# Mutating a nanobody against a DUF2490 domain-containing protein from Hymenobacter

Target sequence: MQKSTPFLWRGTMLLASLMLRMLHPASAQQTPRPAMRSNVSNAWLIFLSDTRLSKRWGIHAEAQVLRSRSSALGCQNVFRAGANYYVVDNLLLTGGYAYSQSALDGGLPGAPEHRLYQQVQLCDTKSRVQLQHRYRLEERWVQVQPGQQFIYLNRMRYQLRLTLPLIGKKLTEGVPFLVGSNEVFLGFGRNENKRLLQQNRAYLGLGYQITKAAAVEIGYLNQLVLPRQESRFEVNENVQFSLCFNPDLRPTASPATH

Starting nanobody (each chain numbered sequentially): QVQLVESGGGLVQAGDSLRLSCAASGLTLSRFTVGWFRQAPGREREFVASILPNGRSTYGTDSVKGRFAISRDNAKNTMYLQMNSLKPEDTAVYYCAAAVLLPDDYYYVYWGQGTQVTVSS

A model of the two together, with the target as the first chain:
């Protein structure tokens, strides 16, 4: 069915997994098989938050728990916090700090990582489709061995994200939506090899706008990793769960009586 | 405290086979991505092969794939590179290496001193 679509080769593995599950044996002997636990090797749990505090300022926060059983990447936790500056309605600047640590499966503790990041986010809407461009520059300090000096790495990230409400024209409370994104990771600097591309993430998901501020998503993430020191690549297929929380805490117009 | 020691290099004739060994101390190889690199005189170091903790092997070029085989003996904490049908262009210093996990990648941190492989025509 989808077997002749080479650009979706990584996505073909997801379709094959779904077909295998749909071909679940109608055999006489069946064990309980929750769709998530028995057939999924990797799971990503994501929290994203942009809290707007005023016309110009807000807080950016992320928490990510990346669970992998079949990948050399293991398990990873990422925590991020920053200040948002709203330049105009469709342009957002962010600067902040992130901490990341890996949890090795059955092995040594993973390398802790400290990041400073700078981010530009551009939003546009054409017809019913919300379009988001995100440029993120990261300065990374990674301690590869306990007690050793940190290795410094530079990384640029670009993400394109598309969101389509499945009912109506806007993402209002109670609206399901379709979301897709692609993100490229470019590594550079003294401690990187000469190949710029380090990682690609392709995501397709379904979401639900629970409240004005809160939405949830579930989707498929195809992660392509090109290790810095090898001439090979690794493809990881993941189920991603996301919680997005974007409250608007700006004062009301009534404070003008002051 | 981590040491990787290569052995098994030498001078051989084109068409011969050779097996390199990498003995590790201070780490358990089965928990790491481990691999082989080589550097010929006047050239940049190039990736040859690796074996992941889950046992999957990868190879750098098509000419290496099919002639070379990487393997690991967990009981001896030793990695091997079986090199068959050797060619003069395989002449290089061969290094074993072990990678540590980075938050979204891995990075070869531990390196051996290298062993010379020379293939005469």
């Amino acid at each position: 069915m989808q077997k002749s679509t080479p650009f979706l080769w990584r996505g073909t593995m997801l379709l094959a997994s779904l077909m295998l599950r749909m071909l679940h044996p109608a055999s006489a002997q069946q064990t309980p098989r929750p769709a998530m636990r028995s057939n999924v090797s990797n799971a990503w749990l994501i929290f994203l938050s942009d809290t707007r505090l005023s016309k110009r300022w807000g807080i950016h926060a992320e928490a990510q728990v990346l669970r992998s059983r079949s990948s050399a990447l293991g398990c990873q936790n990422v925590f991020r916090a920053g200040a948002n500056y709203y330049v105009v309605d469709n342009l957002l600047l962010t600067g902040g700090y992130a901490y990341s640590q890996s949890a090795l499966d059955g092995g040594l503790p993973g390398a802790p990582e400290h990041r400073l990041y700078q981010q530009v986010q551009l939003c546009d809407t054409k017809s019913r489709v919300q379009l988001q461009h995100r440029y993120r520059l990261e300065e990374r300090w990674v301690q590869v061995q306990p007690g050793q000096q940190f290795i410094y790495l530079n990384r640029m990230r670009y993400q394109l994200r598309l969101t389509l409400p499945l009912i109506g024209k806007k993402l209002t409370e109670g609206v399901p939506f379709l979301v897709g994104s692609n993100e490229v990771f470019l590594g550079f600097g003294r401690n990187e090899n000469k190949r710029l591309l380090q990682q690609n993430r392709a995501y397709l998901g379904l979401g639900y706008q629970i409240t004005k501020a809160a939405a949830v998503e579930i989707g498929y993430l195809n992660q392509l990793v090109l290790p810095r020191q090898e001439s090979r690549f690794e493809v990881n297929e993941n189920v991603q769960f996301s919680l997005c929380f974007n409250p608007d805490l700006r004062p009301t117009a009534s404070p003008a009586t002051h | 405290q981590v040491q990787l020691v290569e052995s098994g290099g030498g001078l051989v004739q084109a068409g011969d086979s050779l097996r390199l060994s990498c003995a590790a101390s201070g780490l358990t190889l089965s928990r790491f991505t481990v691999g082989w690199f080589r550097q010929a005189p006047g050239r940049e170091r190039e990736f040859v092969a690796s074996i992941l903790p889950n046992g999957r092997s990868t190879y750098g070029t098509d000419s290496v794939k099919g002639r070379f085989a990487i393997s690991r003996d967990n009981a001896k904490n030793t990695m091997y590179l079986q090199m068959n049908s050797l060619k003069p262009e395989d002449t290089a210093v061969y290094y074993c290496a072990a990678a540590v996990l980075l938050p979204d990648d891995y990075y070869y941190v531990y390196w051996g001193q290298g062993t010379q492989v020379t293939v005469s025509s």

All structures and binding changes below were computed predictions, with nothing measured.

## F to L at position 32, S to N at position 50, L to F at position 102

This mutant was predicted to be a weaker binder than the incumbent, the starting nanobody. Binder F32, in CDR1, had packed against target L108, while S50, in CDR2, had only grazed target E230 and R232. In CDR3, L102 had rested on target V142 and hydrogen-bonded through its backbone to target S102. The mutant could not be placed reliably, so the cause remained unclear.

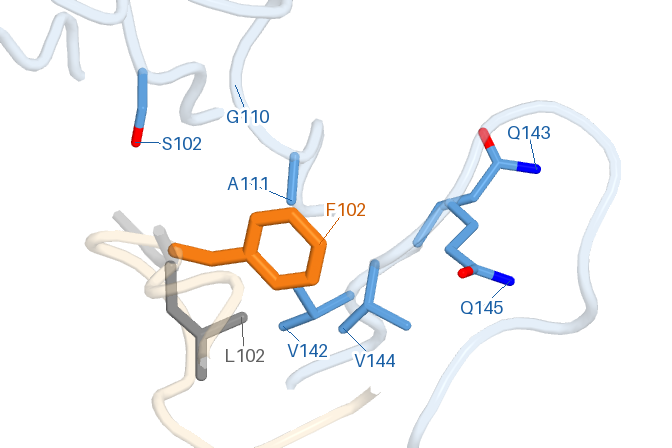
L to F at position 102, laid onto the earlier pose near target S102 and V142, with the old side chain gray, the new one orange and target residues blue. Dashes in these pictures mark polar contacts in a single prediction; the text follows the consensus of the predictions, so the two can differ.

## D to F at position 105, Y to K at position 108

Here the modelled bond with the target was far weaker than the incumbent's. In CDR3, binder D105 had formed a salt bridge with target R228, and Y108 had packed against and hydrogen-bonded to target Q229 and E230. No trustworthy pose emerged. Removing both an acid and an aromatic ring may have undone the grip on this target loop.

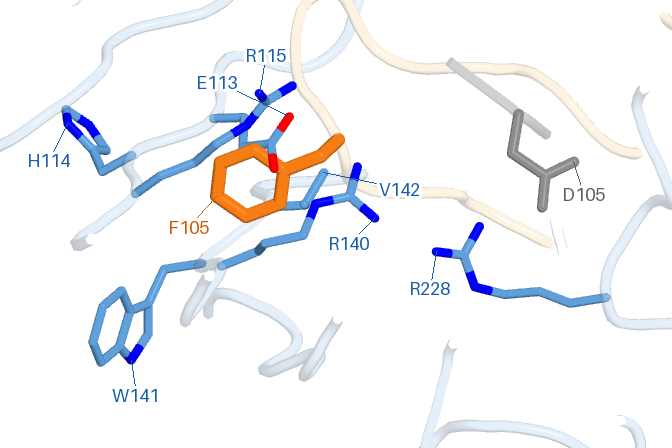
D to F at position 105, laid onto the earlier pose near target R140 and R228.

## L to M at position 101, P to Y at position 103, Y to N at position 108

These CDR3 mutations greatly weakened predicted binding. Binder L101 had lain against target L73, S102 and L104, and P103 against target Q76, S100 and E113. The ring of binder Y108 was again removed. With the mutant's placement uncertain, the three effects could not be separated.

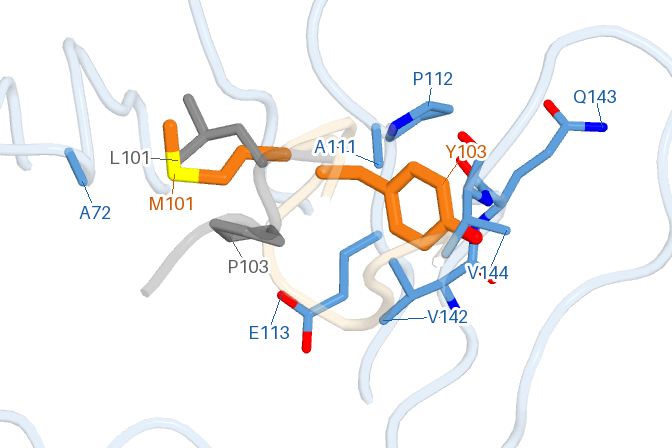
P to Y at position 103 and L to M at position 101, laid onto the earlier pose near target A72, E113 and V142.

## R to N at position 56, L to F at position 102, D to S at position 104

We expected this mutant to bind more weakly than the incumbent. Binder R56, in CDR2, had merely brushed target E234, and L102 had sat on target V142. Binder D104, however, had formed salt bridges with target R140 and R155, which neutral serine could not reproduce. That was a plausible cost, although no dependable pose was available to show it.

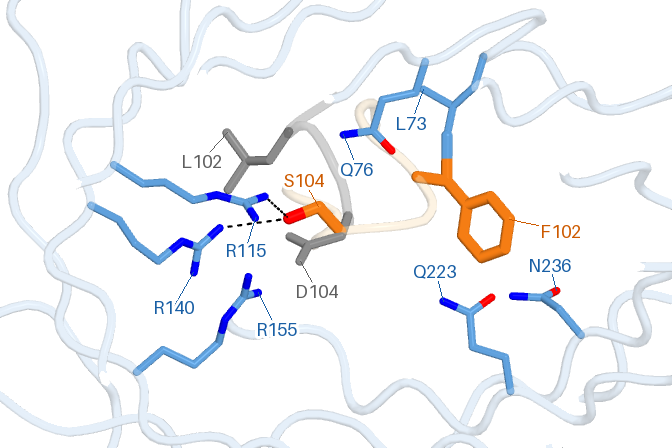
D to S at position 104 and L to F at position 102, with target Q76, R140 and R155.

## S to T at position 50, Y to F at position 110

The pair brought a predicted loss of affinity. Binder T50 stayed at the fringe of target E230 and R232, as serine had. At the end of CDR3, Y110 had hydrogen-bonded to target Q145, whereas phenylalanine, lacking the hydroxyl, hardly reached it. Binder D104 also lost its backbone hydrogen bond to target Q76. The missing hydroxyl was a likely contributor, though it was not tested alone.

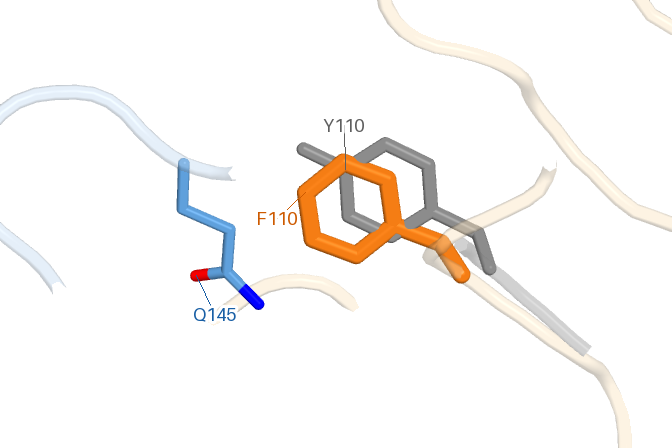
Y to F at position 110, beside target Q145.

## Y to Q at position 107, Y to A at position 108

This mutant was predicted to be a much weaker binder than the incumbent. The neighboring CDR3 tyrosines had covered target I151, Q229 and E230, with binder Y107 on the first two and Y108 on the last two. The replacements offered much less packing surface, which may explain why no convincing complex was found.

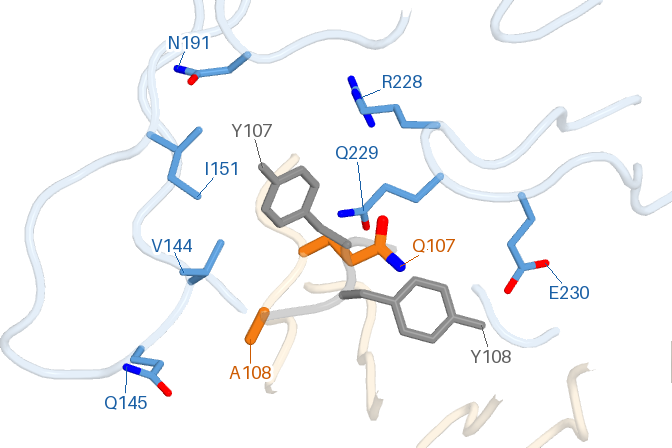
Y to Q at position 107 and Y to A at position 108, laid onto the earlier pose near target I151, Q229 and E230.

## L to M at position 101, P to L at position 103, Y to D at position 108

The computed bond was far weaker than in the incumbent, and the pose was unresolved. Besides altering the binder residues that had touched target L73 and Q76, the mutations put an acid where Y108 had met target E230, inviting repulsion. Lysine, asparagine, alanine and aspartate at binder position 108 had each accompanied a large loss. This implicated the tyrosine, although it was never replaced alone.

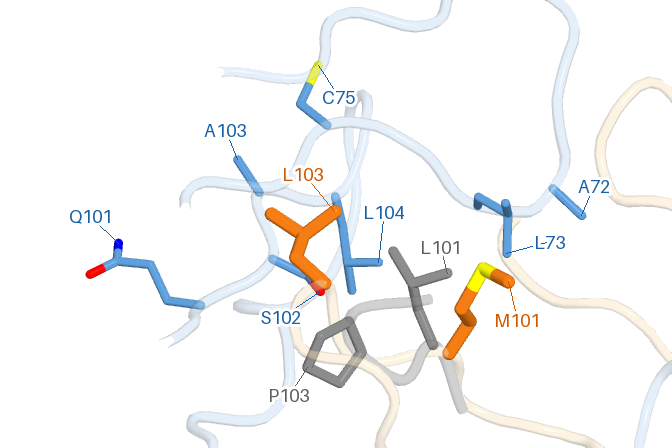
P to L at position 103 and L to M at position 101, laid onto the earlier pose near target L73, S102 and L104.

## R to H at position 31, L to F at position 101

These mutations weakened modelled binding. Binder R31, in CDR1, had hydrogen-bonded to the backbone of target G106, but the shorter histidine made no lasting contact. Binder F101 kept target L73 and L104 while exchanging target S102 for A72. The salt bridge from binder D105 to target R228 also disappeared, so lost polar contacts may have outweighed anything the ring added.

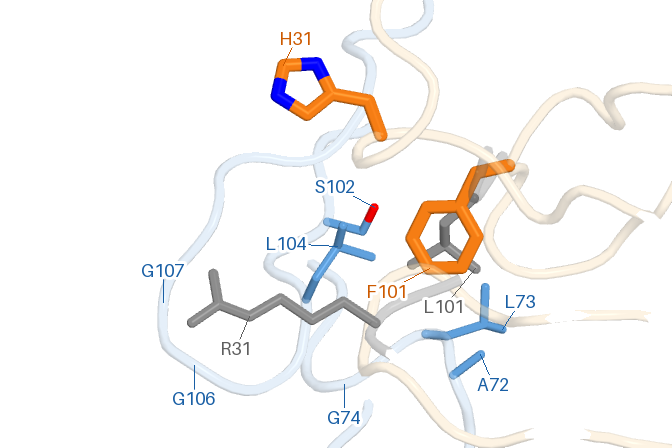
L to F at position 101 and R to H at position 31, with target A72, L73, L104 and G106.

## S to R at position 50

We expected stronger binding from this mutant, which became the incumbent. Where binder S50 had scarcely reached the target, the long, positive arginine formed a salt bridge with target E230. The neutral asparagine and threonine tried earlier could not supply that pairing. Binder D105 and Y110 also gained packing on target P227 and V144, respectively. The bridge apparently outweighed both the nearby like charge of target R232 and the loss of several contacts at binder P103.

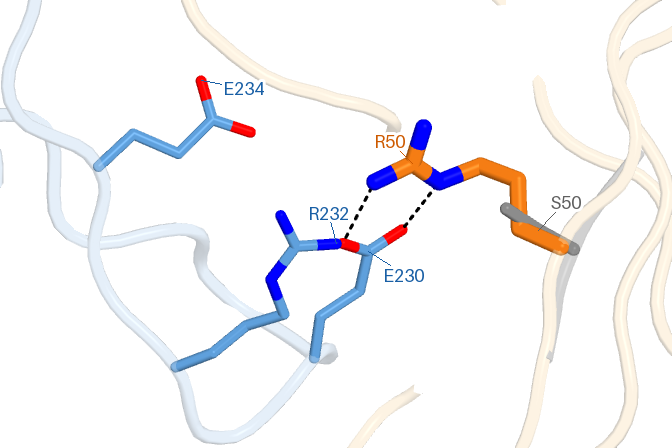
S to R at position 50, with the old binder laid onto the new pose near target E230, R232 and E234.

## L to F at position 102, P to L at position 103

Predicted affinity fell relative to the incumbent carrying R50, and the nanobody adopted a different pose. Binder F102 left target V142 for target Q76, S102 and A111. Binder L103 spread beyond proline's contact with target Q76 to target W44, Q64, L66 and V78, with new backbone hydrogen bonds. Richer local contacts thus did not ensure a better interface, perhaps because the bulkier pair could not fit the previous arrangement.

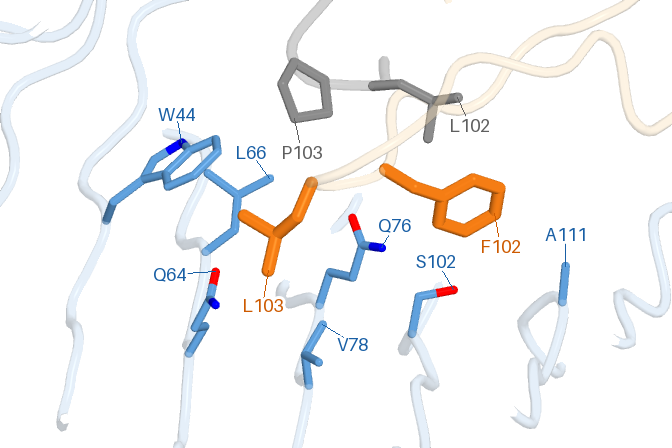
P to L at position 103 and L to F at position 102, with the old binder laid onto the new pose near target W44, L66, Q76 and S102.

## P to V at position 53

This mutant was about equal to the incumbent in predicted binding and was not kept. In CDR2, binder P53 had touched target L104 and L108, while valine touched only the former. Elsewhere, some packing was lost and binder P103 regained its backbone hydrogen bond to target Q76. Either small nonpolar residue seemed adequate here.

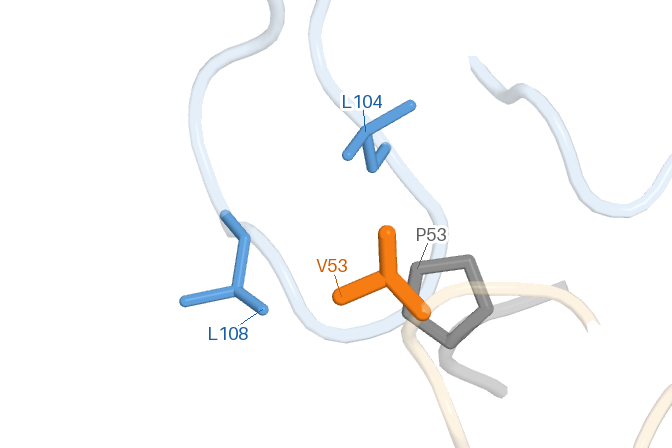
P to V at position 53, with target L104 and L108.

## S to R at position 30, L to P at position 101

The modelled bond was stronger than the incumbent's, and both mutations were carried forward. In CDR1, binder R30 packed on target L108, which serine had only skimmed. Binder P101 traded leucine's contacts with target L73 and L104 for target A111. The pose shifted, giving binder R50 an additional salt bridge to target E234 and bringing F32 onto target V144. Proline restricts the backbone and may have helped shape CDR3, but neither mutation could be credited alone.

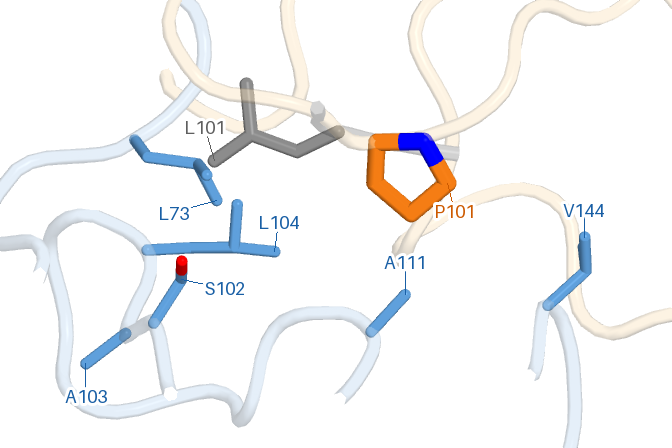
L to P at position 101, with target L73, L104 and A111.

## R to K at position 31, Y to N at position 59

This pair weakened predicted binding relative to the new incumbent. Binder R31 and, in CDR2, Y59 had made only glancing contacts. Their replacements gained backbone hydrogen bonds, K31 to target L108 and N59 to target R232. However, the pose moved, separating binder G26 from target Q145 and F32 from target V144 and Q145. The contacts did not clearly explain why this exchange was unfavorable.

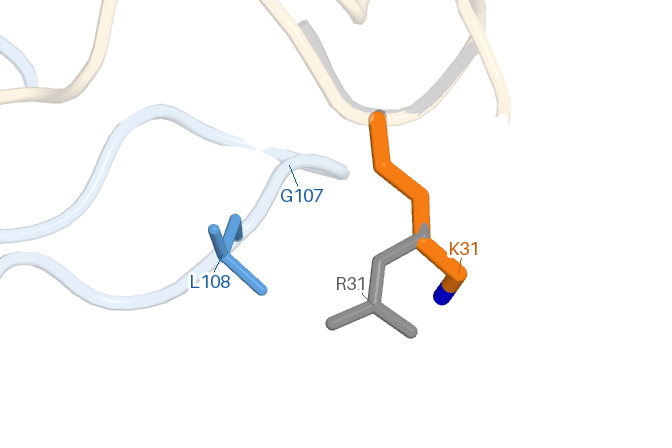
R to K at position 31, with the old binder laid onto the new pose near target G107 and L108.

## T to N at position 28, D to N at position 105

We expected weaker binding than the incumbent's. Binder position 28, in CDR1, remained marginal to target Q145. Binder N105 packed on target R228 and hydrogen-bonded to its backbone, but the neutral amide could not keep aspartate's salt bridge. Binder Y107 also lost contact with target R190. Together with the earlier phenylalanine mutant, this suggested that the charge at binder position 105 mattered, though neither isolated it.

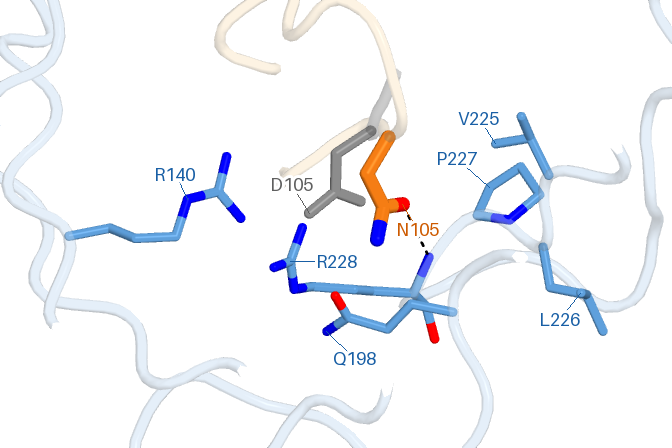
D to N at position 105, with target P227 and R228.

## F to H at position 32

This single mutation gave a predicted affinity loss. Binder F32 had packed on target V144 and Q145, whereas histidine lay against target L104 in a shifted pose. Binder G26 lost its hydrogen bond to target Q145, and new packing at binder P101 and P103 evidently did not compensate. A large nonpolar ring seemed preferable to a smaller polar one, a reading also compatible with the earlier mutant containing leucine here.

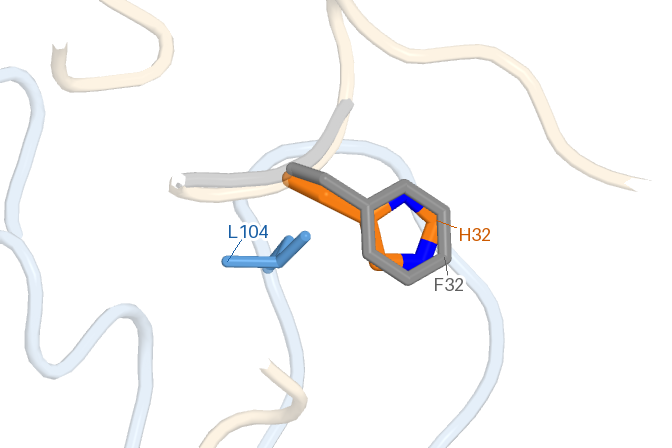
F to H at position 32, with the old binder laid onto the new pose near target L104.

## L to I at position 102, P to A at position 103, Y to R at position 106

This CDR3 mutant was predicted to be a stronger binder and replaced the incumbent. Binder I102 preserved the packing on target V142. Binder A103 gave up proline's packing on target L73 and Q76 but hydrogen-bonded through its backbone to target S102. Binder Y106 had packed on target P227, E230 and E234; arginine instead formed salt bridges with both glutamates and a hydrogen bond to the backbone of target A72. The pose shifted, returning binder F32 to target L108. Charge pairing plausibly helped, although the three mutations were tested only together.

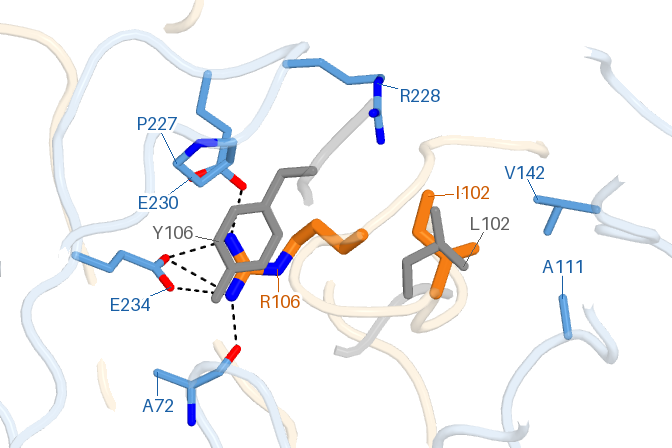
Y to R at position 106 and L to I at position 102, with target A72, V142, E230 and E234.

## The final design and the target's preferences

The best design carried R30, R50, P101, I102, A103 and R106. Its interface was modelled with confidence, and its predicted binding was far stronger than the starting nanobody's.

Final sequence: QVQLVESGGGLVQAGDSLRLSCAASGLTLRRFTVGWFRQAPGREREFVARILPNGRSTYGTDSVKGRFAISRDNAKNTMYLQMNSLKPEDTAVYYCAAAVPIADDRYYVYWGQGTQVTVSS

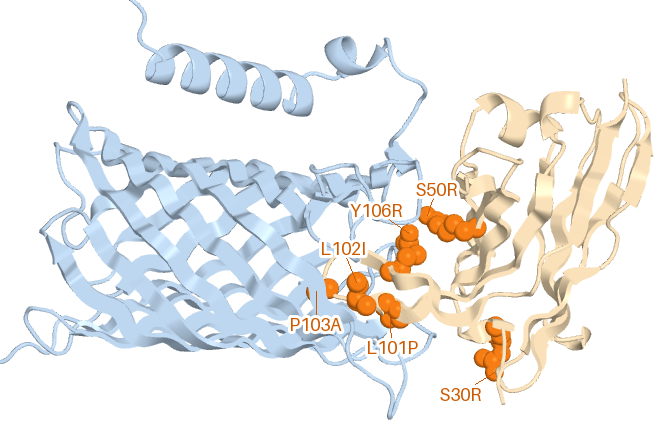
The final complex, with the target pale blue, the binder pale orange and the side chains that differ from the start as orange spheres.

The predictions favored matching charges, mostly through CDR3. Arginines at binder positions 50 and 106 faced target E230 and E234, with only position 50 tested alone. Aspartate at binder position 104 paired with target R155 and R201 in the final model, and aspartate at 105 with target R228. Framework E44 and D62 met target K194 and R232 but were never varied.

The favored packing used tyrosines at binder positions 107, 108 and 110, against target I151, Q229, E230 and Q145, and phenylalanine at 32, against target L108. Compact nonpolar residues suited binder positions 101 to 103, near target L104, V142 and S102, while position 53 accepted proline or valine.

The predictions argued against neutralizing binder D104 or D105, putting aromatic residues at 101 to 103, or replacing F32 or those tyrosines. Most of these warnings came from combined mutations, and the largest predicted losses all involved removing binder Y108.